Target, the N-acetyltransferase YedL from Bordetella: MELETAYWDGELVIAVQPREARMSHWIHAPRAWRSLDGQMLFDLTDSDWDLYGVSGDDEDCLVLALRRYPGAGPLVRLTIARGSLDMHLEGRSLPADDLLQQLQAWTDA

Starting antibody Fv, with its heavy chain (HC) and light chain (LC) each numbered sequentially: VH: EVQLVESGGGVVQPGRSLRLSCAASGFTFGDAFMHWVRQAPGRGLEWVAVIEFGTGKTHYVDSVKGRFTISRDNSKNTLYLQMNSLRAEDTAVYFCASPKSPGTPNLEYWGQGTLVTVSS VL: DIQMTQSPSSLSASVGDRVTITCRASQSIDFELNWYQQKPGKAPNLLIFAISFLQSGVPSRFSGSGSGTEFTLTISSLQPEDFAAYYCLQDYDYPWTFGQGTRLEIK

In silico complex, binder last:
């Protein structure tokens, strides 16, 4: 089951698949796409990556706090620009469909 | 615009019951974990209860277990708190609260609160 | 249950001061520490989630830091509108628990 949230009047949609990992701890694995044409920005739904929080939705840049579950942190900051939907992971520019690989590299560092 | 509006507060004697309501609008209520948080006059915030999306599982602070029941009616976009066997220490402003986005625990939406006074 | 101990319980400061509020957890809560502001007669507002992520619309003079069991909210240059109560909240395990609060008064 997916739960969807639209941002910037529907320009961007983020959906999460909630699952209970252990008693009272929930993981919300995200995927995101551009509403106009359905083009996928990223898909983490088969991963252990959890969308912990979102901010900036009434601004020009959305900030997603991502965590690998289980783990003590630190969280990873993903930003998505309004309009262009350009993504940055910890300030580093990302192409579409590269997010999971870059997250794995980040955690291996 | 998101709104959470609590109602049902009032003055009651110890041992009596009250039912609080929280009317929600402007977001997808059925997808939200819904919370009650209370604040005794001049005191700090205390988390009271949650009802989970989907499963309807509930969790409570120990001091209200067995006396309070959180529930929801998704067809009416309404959250409830049934408070039985009220005690003086339950005197507080009761807020309902919700995260904005599915999958986040952050309580971004809050109602104005409704005052419950338990006094003999 | 996880106990959250907040200090100081009250604080007076002047406009322009740097203010620090500390929150300690009775056990590790990883990154699951949030900060709320509450002005008199109003509901709380989320300021910071996950230790250091600023909520939308929160001025950059607010910052959070810490890890494990000890966490800090800092206001780098206090403004008159920052007069409020401040609460930390852990969302690591149920029941969720707030710190007892810090009342910040502007001199």
């Amino acid at each position: 089951m997916e739960l969807e949230t639209a941002y910037w009047d529907g320009e961007l949609v983020i959906a999460v698949q909630p699952r209970e990992a252990r008693m009272s701890h929930w993981i919300h694995a995200p995927r995101a796409w551009r509403s106009l044409d359905g083009q996928m920005l990223f898909d983490l739904t088969d991963s252990d990556w959890d969308l912990y929080g979102v901010s900036g939705d009434d601004e020009d840049c959305l900030v997603l706090a991502l965590r690998r579950y289980p783990g003590a942190g630190p969280l990873v900051r993903l930003t998505i620009a309004r309009g262009s939907l350009d993504m940055h992971l910890e300030g580093r520019s990302l192409p579409a469909d590269d997010l999971l690989q870059q997250l794995q590299a980040w955690t291996d560092a | 615009e998101v709104q959470l509006v609590e109602s049902g507060g009032g003055v009651v004697q110890p041992g009596r019951s009250l039912r609080l309501s929280c009317a929600a609008s402007g977001f997808t209520f059925g997808d939200a974990f819904m919370h009650w948080v209370r604040q005794a006059p001049g005191r700090g915030l205390e988390w009271v209860a949650v009802i989970e999306f989907g499963t309807g599982k509930t969790h409570y602070v120990d001091s209200v277990k067995g006396r309070f029941t959180i529930s929801r009616d998704n067809s009416k976009n309404t959250l409830y708190l049934q408070m039985n066997s009220l005690r003086a220490e339950d005197t507080a402003v009761y807020f309902c609260a919700s995260p904005k986005s599915p999958g986040t625990p952050n309580l971004e939406y809050w109602g104005q609160g409704t005052l419950v006074t338990v006094s003999s | 249950d996880i106990q959250m101990t907040q200090s100081p319980s009250s604080l007076s400061a002047s406009v322009g001061d740097r203010v620090t509020i500390t929150c300690r957890a009775s056990q590790s809560i990883d990154f699951e520490l949030n900060w709320y502001q509450q002005k008199p007669g109003k509901a709380p507002n989320l300021l910071i989630f996950a230790i250091s992520f600023l909520q939308s619309g929160v001025p950059s003079r607010f910052s959070g830091s810490g890890s494990g069991t000890e966490f800090t909210l800092t206001i780098s240059s206090l403004q008159p509108e920052d007069f409020a109560a401040y609460y930390c909240l852990q969302d690591y395990d149920y029941p969720w628990t707030f710190g007892q609060g810090t009342r910040l008064e502007i001199k």

All structures and shifts in binding described here are computed predictions, not measurements.

The first candidate is LC p.Phe31Leu + p.Asp91Leu. LC Phe31, in CDR-L1, rests against target Tyr52, Arg67 and Leu75, and LC Asp91, in CDR-L3, hydrogen-bonds to target Tyr52. With these changes, the binder likely ranks alongside the starting design, which remains the current lead. LC Leu31 keeps the same partners, while LC Leu91 only grazes target Tyr52. HC Asn106 gains a hydrogen bond to that tyrosine's backbone, but the bonds to target Trp26 and Ser55 disappear. Gains and losses may roughly cancel.

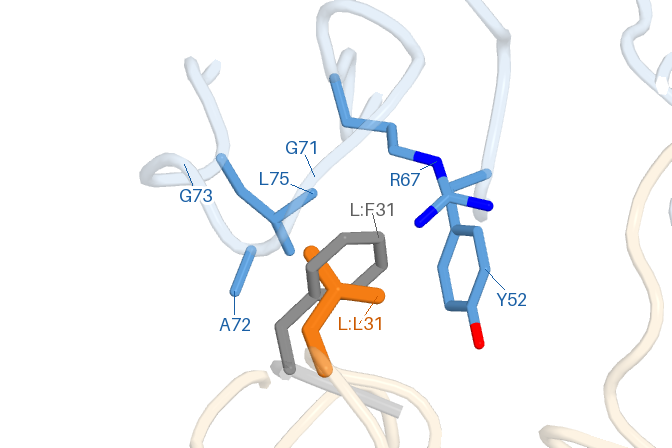
LC p.Phe31Leu, with the old side chain in gray, the new one in orange, and target residues including Tyr52, Arg67 and Leu75 in blue. Each close-up shows one of several predicted models, with close polar atoms joined by dashes; the text counts only contacts that most of the models share.

Next is HC p.Thr104Tyr, in CDR-H3, where the threonine lies against target Tyr52 and Gly53. Predicted affinity for the target: improved. This becomes the current lead. HC Tyr104 contacts target His28, Leu51 and Tyr52 and hydrogen-bonds to the backbone of Leu51. The larger ring probably covers surface on these target strands that threonine cannot reach.

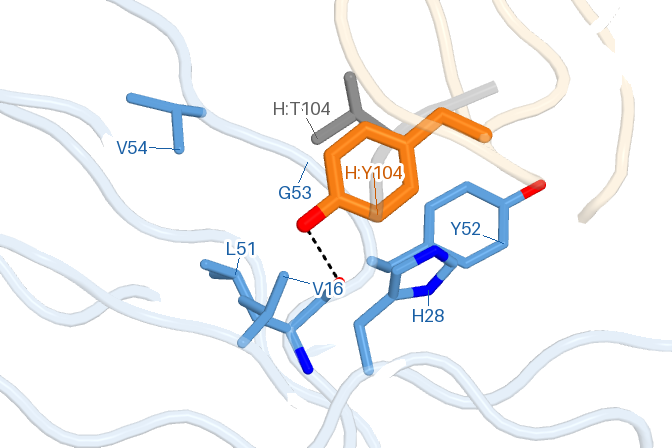
HC p.Thr104Tyr with target His28, Leu51, Tyr52 and Gly53.

HC p.Ser101His + LC p.Glu32Leu alters CDR-H3 and CDR-L1. In the current lead, HC Ser101 has no lasting target contact, and LC Glu32 only brushes target Tyr52 and Arg67. The binder is now predicted to bind more readily, and both changes carry forward. HC His101 hydrogen-bonds to target Tyr7 and sits against Tyr7 and Val54, while LC Leu32 settles onto target Tyr52 and Arg67. Each puts a nearly idle position to work, which plausibly explains the gain, though their shares cannot be separated.

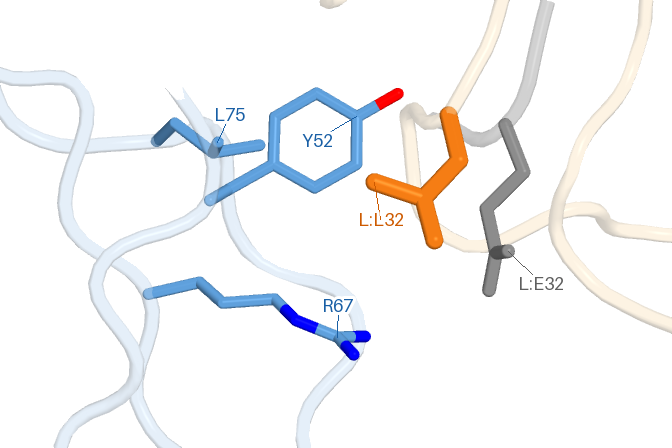
LC p.Glu32Leu beside target Tyr52, Arg67 and Leu75.

HC p.Asp31Asn removes a charge from a CDR-H1 residue that touches target Leu3. With it in place, modelled binding stays about level, and the current lead is kept. HC Asn31 touches the same leucine. The two side chains are similar in size, and a nonpolar neighbour seems to have little preference between them.

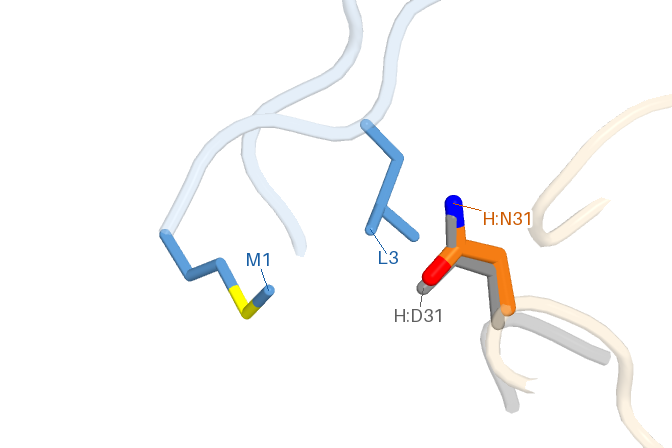
HC p.Asp31Asn near target Met1 and Leu3.

LC p.Gln55Phe replaces a CDR-L2 glutamine that skims target Val54 and Ser55. Predicted binding goes down, so the change is dropped. The phenylalanine engages those residues no more closely. Meanwhile HC His101 loses its packing against target Tyr7, and LC Asn34 loses a hydrogen bond to target Tyr52. The ring may unsettle nearby binder residues without earning a real contact of its own.

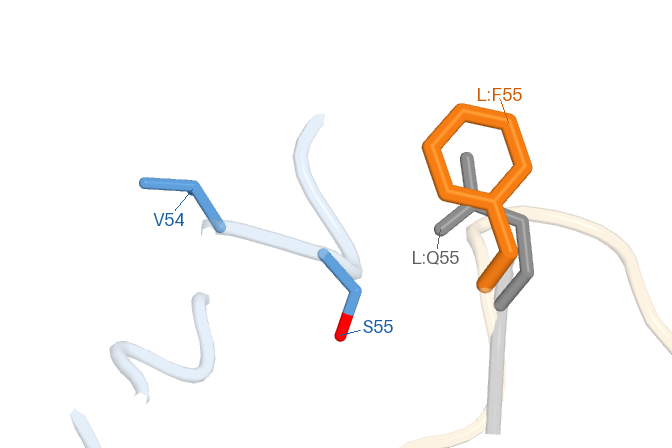
LC p.Gln55Phe next to target Val54 and Ser55.

The next candidate is HC p.Phe53Thr + LC p.Ser52Tyr. HC Phe53, in CDR-H2, covers target Leu3, Pro18 and Trp26, whereas LC Ser52, in CDR-L2, scarcely reaches target Arg77. With this pair, the binder likely ranks far below the current lead, and neither change is kept. HC Thr53 has no persistent partner, and LC Tyr52 adds a hydrogen bond to the backbone of target Leu75. Uncovering the hydrophobic patch is the likelier cause, although neither change is tested alone.

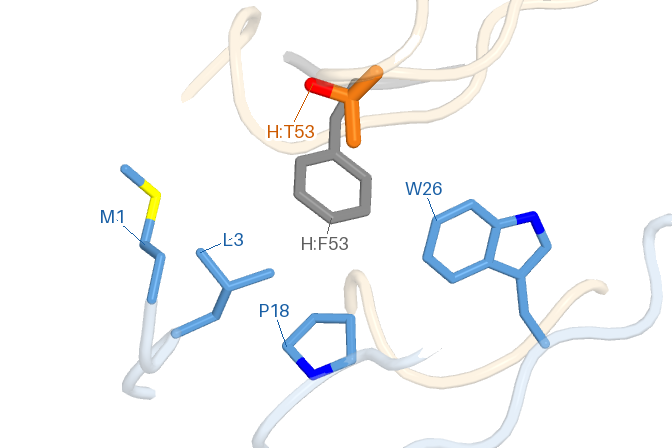
HC p.Phe53Thr with target Leu3, Pro18 and Trp26.

HC p.Tyr104Phe takes the hydroxyl off the CDR-H3 ring, which by now lies on target Val16, Leu51 and Val54. Computed affinity: roughly maintained. The tyrosine stays. HC Phe104 holds the same partners and also meets target Tyr52 and Gly53. This suggests that the advantage over threonine comes from the aromatic ring, with the hydroxyl adding little.

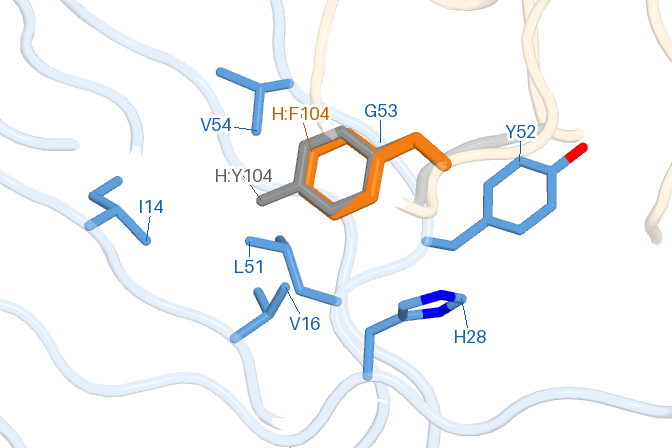
HC p.Tyr104Phe among target Val16, Leu51, Tyr52, Gly53 and Val54.

HC p.Phe53Tyr adds a hydroxyl to the CDR-H2 ring that sits on target Leu3, Pro18 and Trp26. The binder is now expected to bind more readily, and it becomes the current lead. HC Tyr53 stays against target Leu3 and hydrogen-bonds to target His28. Taken with the threonine candidate, this points to a site that suits a ring and rewards a polar tip able to reach the histidine.

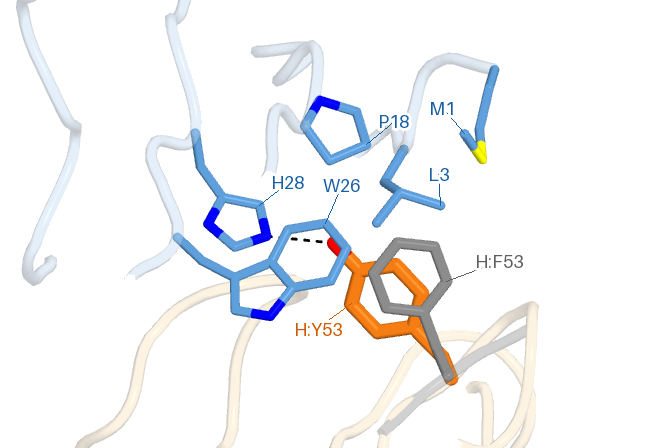
HC p.Phe53Tyr with target Leu3, Pro18, Trp26 and His28.

HC p.Lys57Glu + LC p.Phe31Val follows. HC Lys57, in CDR-H2, forms a salt bridge with target Glu20 and a hydrogen bond to target Ser24. LC Phe31 now leans on the target loop at Gly73 and Pro74. With both changes in place, predicted binding falls sharply, and the pair is discarded. HC Glu57 puts a negative charge close to target Glu20, and LC Val31 contacts target Leu75 instead of its former partners. Turning attraction into repulsion is probably the main cost, though the smaller valine may contribute.

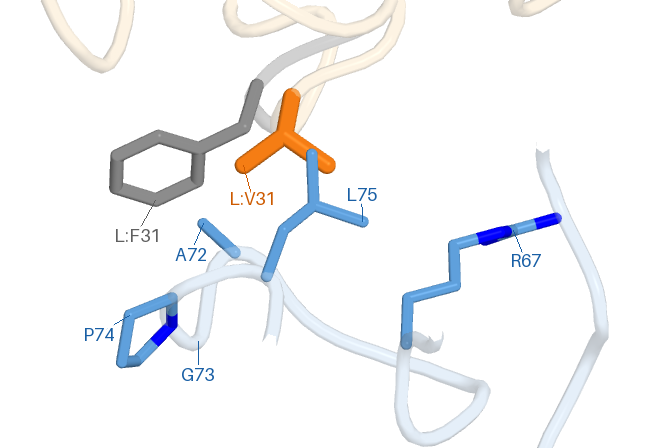
LC p.Phe31Val beside target Gly73, Pro74 and Leu75.

In HC p.Pro102Thr + LC p.Leu32Phe, the outgoing CDR-H3 proline touches target Leu3, and the outgoing CDR-L1 leucine touches target Tyr52 and Arg67. Modelled binding goes down, so the current lead stands. HC Thr102 still meets target Leu3. LC Phe32 keeps target Tyr52 but trades Arg67 for His25, and the hydrogen bond from LC Asn34 to target Tyr52 is lost. The bulkier ring may disturb the fit around that tyrosine, but an effect of threonine on the loop cannot be excluded.

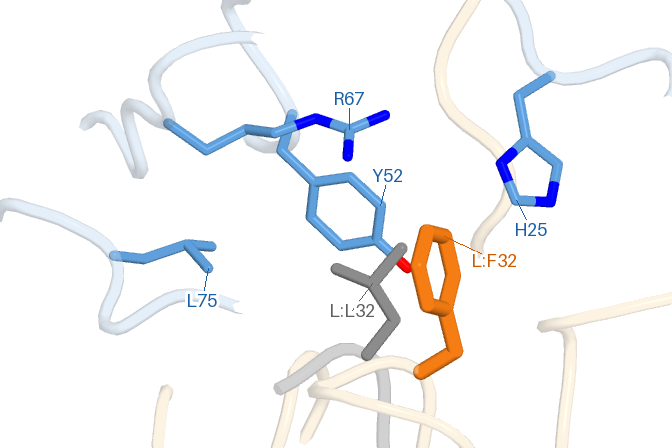
LC p.Leu32Phe with target His25, Tyr52 and Arg67.

HC p.Thr55Leu changes a CDR-H2 residue with no stable contact on the target. With leucine there, the binder likely ranks alongside the current lead, which is retained. The leucine finds no partner either, so this position probably sits too far from the target to matter much.

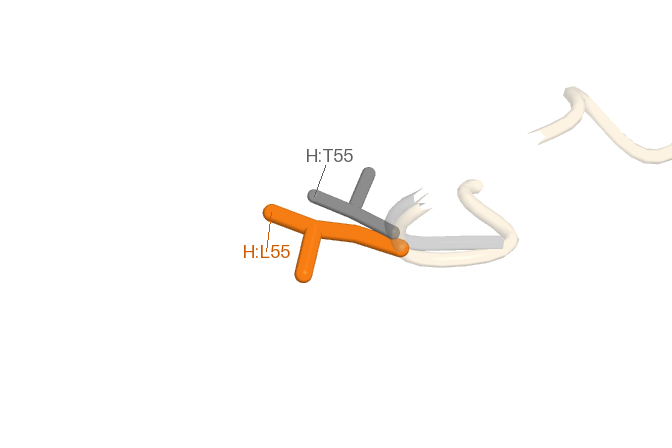
HC p.Thr55Leu, with no target residue near enough to be drawn.

Next comes HC p.Gly103Tyr + LC p.Leu54His. HC Gly103, in CDR-H3, makes only glancing contact with target His28, and LC Leu54, in CDR-L2, hydrogen-bonds through its backbone to target Ser55. Predicted affinity: worsened. Neither change is adopted. HC Tyr103 contacts target Thr5, Val16, His28, Leu51 and Val54 and hydrogen-bonds to target Tyr7. LC His54 keeps the backbone bond, while LC Leu32 comes off target Arg67. These mostly richer contacts do not explain the decline; perhaps the loop needs the flexibility of glycine.

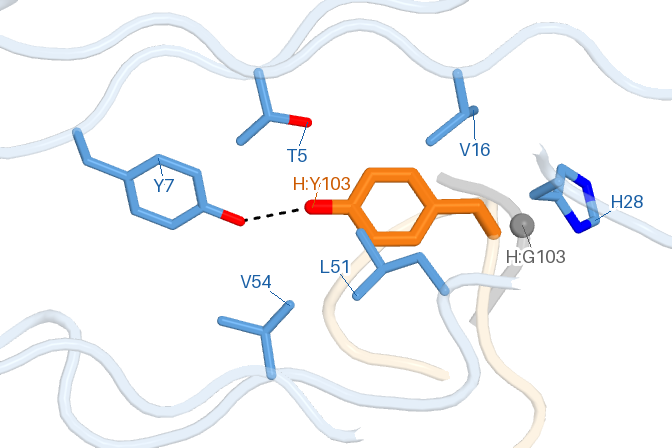
HC p.Gly103Tyr among target Thr5, Tyr7, Val16, His28, Leu51 and Val54.

HC p.Pro105Ile + LC p.Phe53Leu replaces a CDR-H3 proline resting on target Tyr52 and a CDR-L2 ring spread over target Val63, Ala65, Leu75 and Arg77. The binder is now predicted to bind far less readily, and the pair is set aside. HC Ile105 still touches target Tyr52, but LC Leu53 retains only target Arg77. Leucine seems unable to span this largely nonpolar patch, and losing the rigid proline could add to the cost.

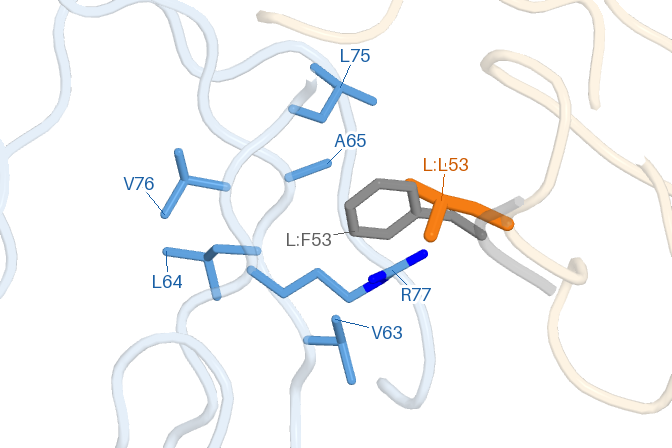
LC p.Phe53Leu over target Val63, Ala65, Leu75 and Arg77.

HC p.Pro102Leu + p.Asn106Leu puts two leucines into CDR-H3. The proline contacts target Leu3, and the asparagine lightly brushes target Tyr52 and Gly53. With both in place, computed binding rises, and this candidate becomes the current lead. HC Leu102 reaches target Val16 and Leu51, and HC Leu106 presses on target Tyr52. HC His101 also gains packing against target Val54 and Asp57, and HC His59 hydrogen-bonds to target Ser24. Burying more nonpolar surface is a reasonable explanation, but neither leucine can be credited alone.

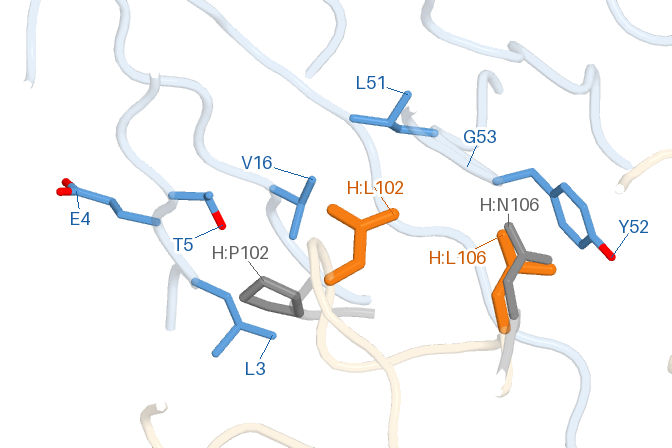
HC p.Pro102Leu + p.Asn106Leu with target Leu3, Val16, Leu51, Tyr52 and Gly53.

In LC p.Phe31Trp + p.Phe53Ile, the first phenylalanine lies on target Gly73 and Pro74, and the second on target Val63, Ala65, Leu75 and Arg77. Expected binding goes down, and both phenylalanines stay. LC Trp31 keeps its partners and adds target Leu75, while LC Ile53 gives up target Val63 and Leu75. As with leucine earlier, an aliphatic residue at LC position 53 covers less of the patch. That is the likely cause, though a second change is present each time.

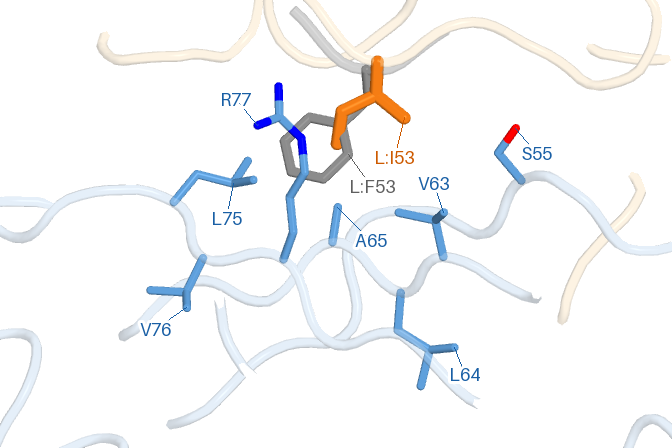
LC p.Phe53Ile over target Val63, Ala65, Leu75 and Arg77.

LC p.Ser56His replaces a CDR-L2 serine that hydrogen-bonds to target Asp57 and to the backbone of target Gly56. With histidine, the binder likely ranks below the current lead, so the serine remains. LC His56 rests on target Gly56 and bonds through its own backbone to target Ser55, but the serine's hydrogen bonds are gone. A small hydroxyl appears to fit this target loop better than an imidazole ring.

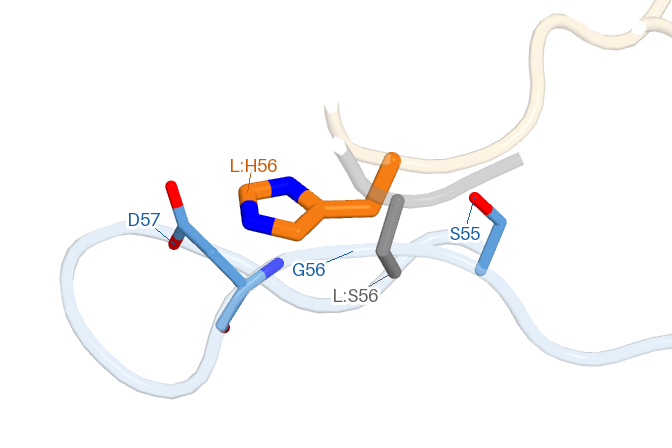
LC p.Ser56His beside target Ser55, Gly56 and Asp57.

LC p.Leu54Lys places a charge on the CDR-L2 residue whose backbone hydrogen-bonds to target Ser55. Predicted affinity: about maintained. The current lead is unchanged. The bond survives, as it does with histidine, presumably because it does not involve the side chain. A new salt bridge from LC Asp30 to target Arg67 brings no evident benefit.

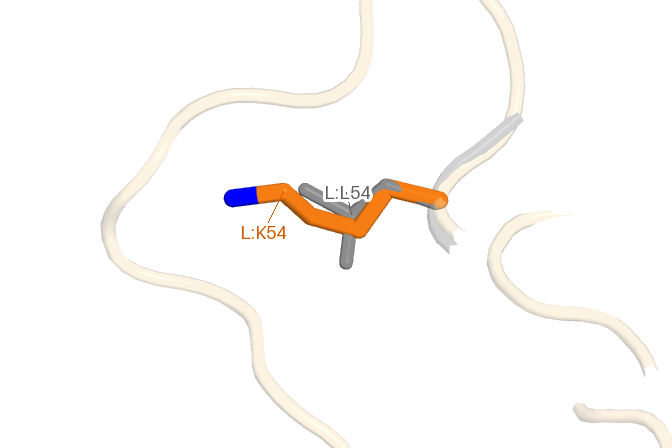
LC p.Leu54Lys, with no target residue close enough to appear.

The best design overall is the HC p.Pro102Leu + p.Asn106Leu candidate, predicted to bind far better than the start, with an interface modelled at high confidence. In full it carries HC p.Phe53Tyr + p.Ser101His + p.Pro102Leu + p.Thr104Tyr + p.Asn106Leu + LC p.Glu32Leu.

Final sequence: VH: EVQLVESGGGVVQPGRSLRLSCAASGFTFGDAFMHWVRQAPGRGLEWVAVIEYGTGKTHYVDSVKGRFTISRDNSKNTLYLQMNSLRAEDTAVYFCASPKHLGYPLLEYWGQGTLVTVSS VL: DIQMTQSPSSLSASVGDRVTITCRASQSIDFLLNWYQQKPGKAPNLLIFAISFLQSGVPSRFSGSGSGTEFTLTISSLQPEDFAAYYCLQDYDYPWTFGQGTRLEIK

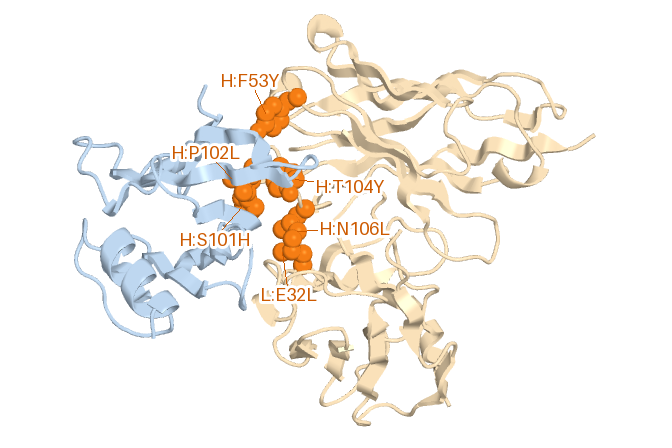
The whole final complex, with the target in pale blue, the binder in pale orange and the side chains that differ from the start as orange spheres.

The predictions favor a binder that covers the target's exposed strands with well-fitted nonpolar side chains. Target Tyr52 is the hub, enclosed by HC Pro105 and Leu106 and by LC Leu32, Phe49 and Ala50, with hydrogen bonds from LC Asn34 and Asp91. In CDR-H3, either tyrosine or phenylalanine serves at position 104. HC Leu102, facing target Val16 and Leu51, and HC His101, bonded to target Tyr7, are also favored, though each arrives as part of a pair.

Aromatic rings are preferred at position 53 of both chains: tyrosine on HC, to touch target Leu3 and bond to His28, and phenylalanine on LC, to span target Val63, Ala65, Leu75 and Arg77. Acidic target residues are best met by complementary partners, with HC Lys57 at target Glu20, and HC Lys100 and the small LC Ser56 at target Asp57.

The predictions disfavor phenylalanine at LC position 55 and histidine at LC position 56. Paired changes also argue against removing either position 53 ring, placing an acid near target Glu20, or adding a bulky ring at LC position 32 or HC position 103. The substitutions tried alone at HC positions 31 and 55 and LC position 54 offer no predicted gain.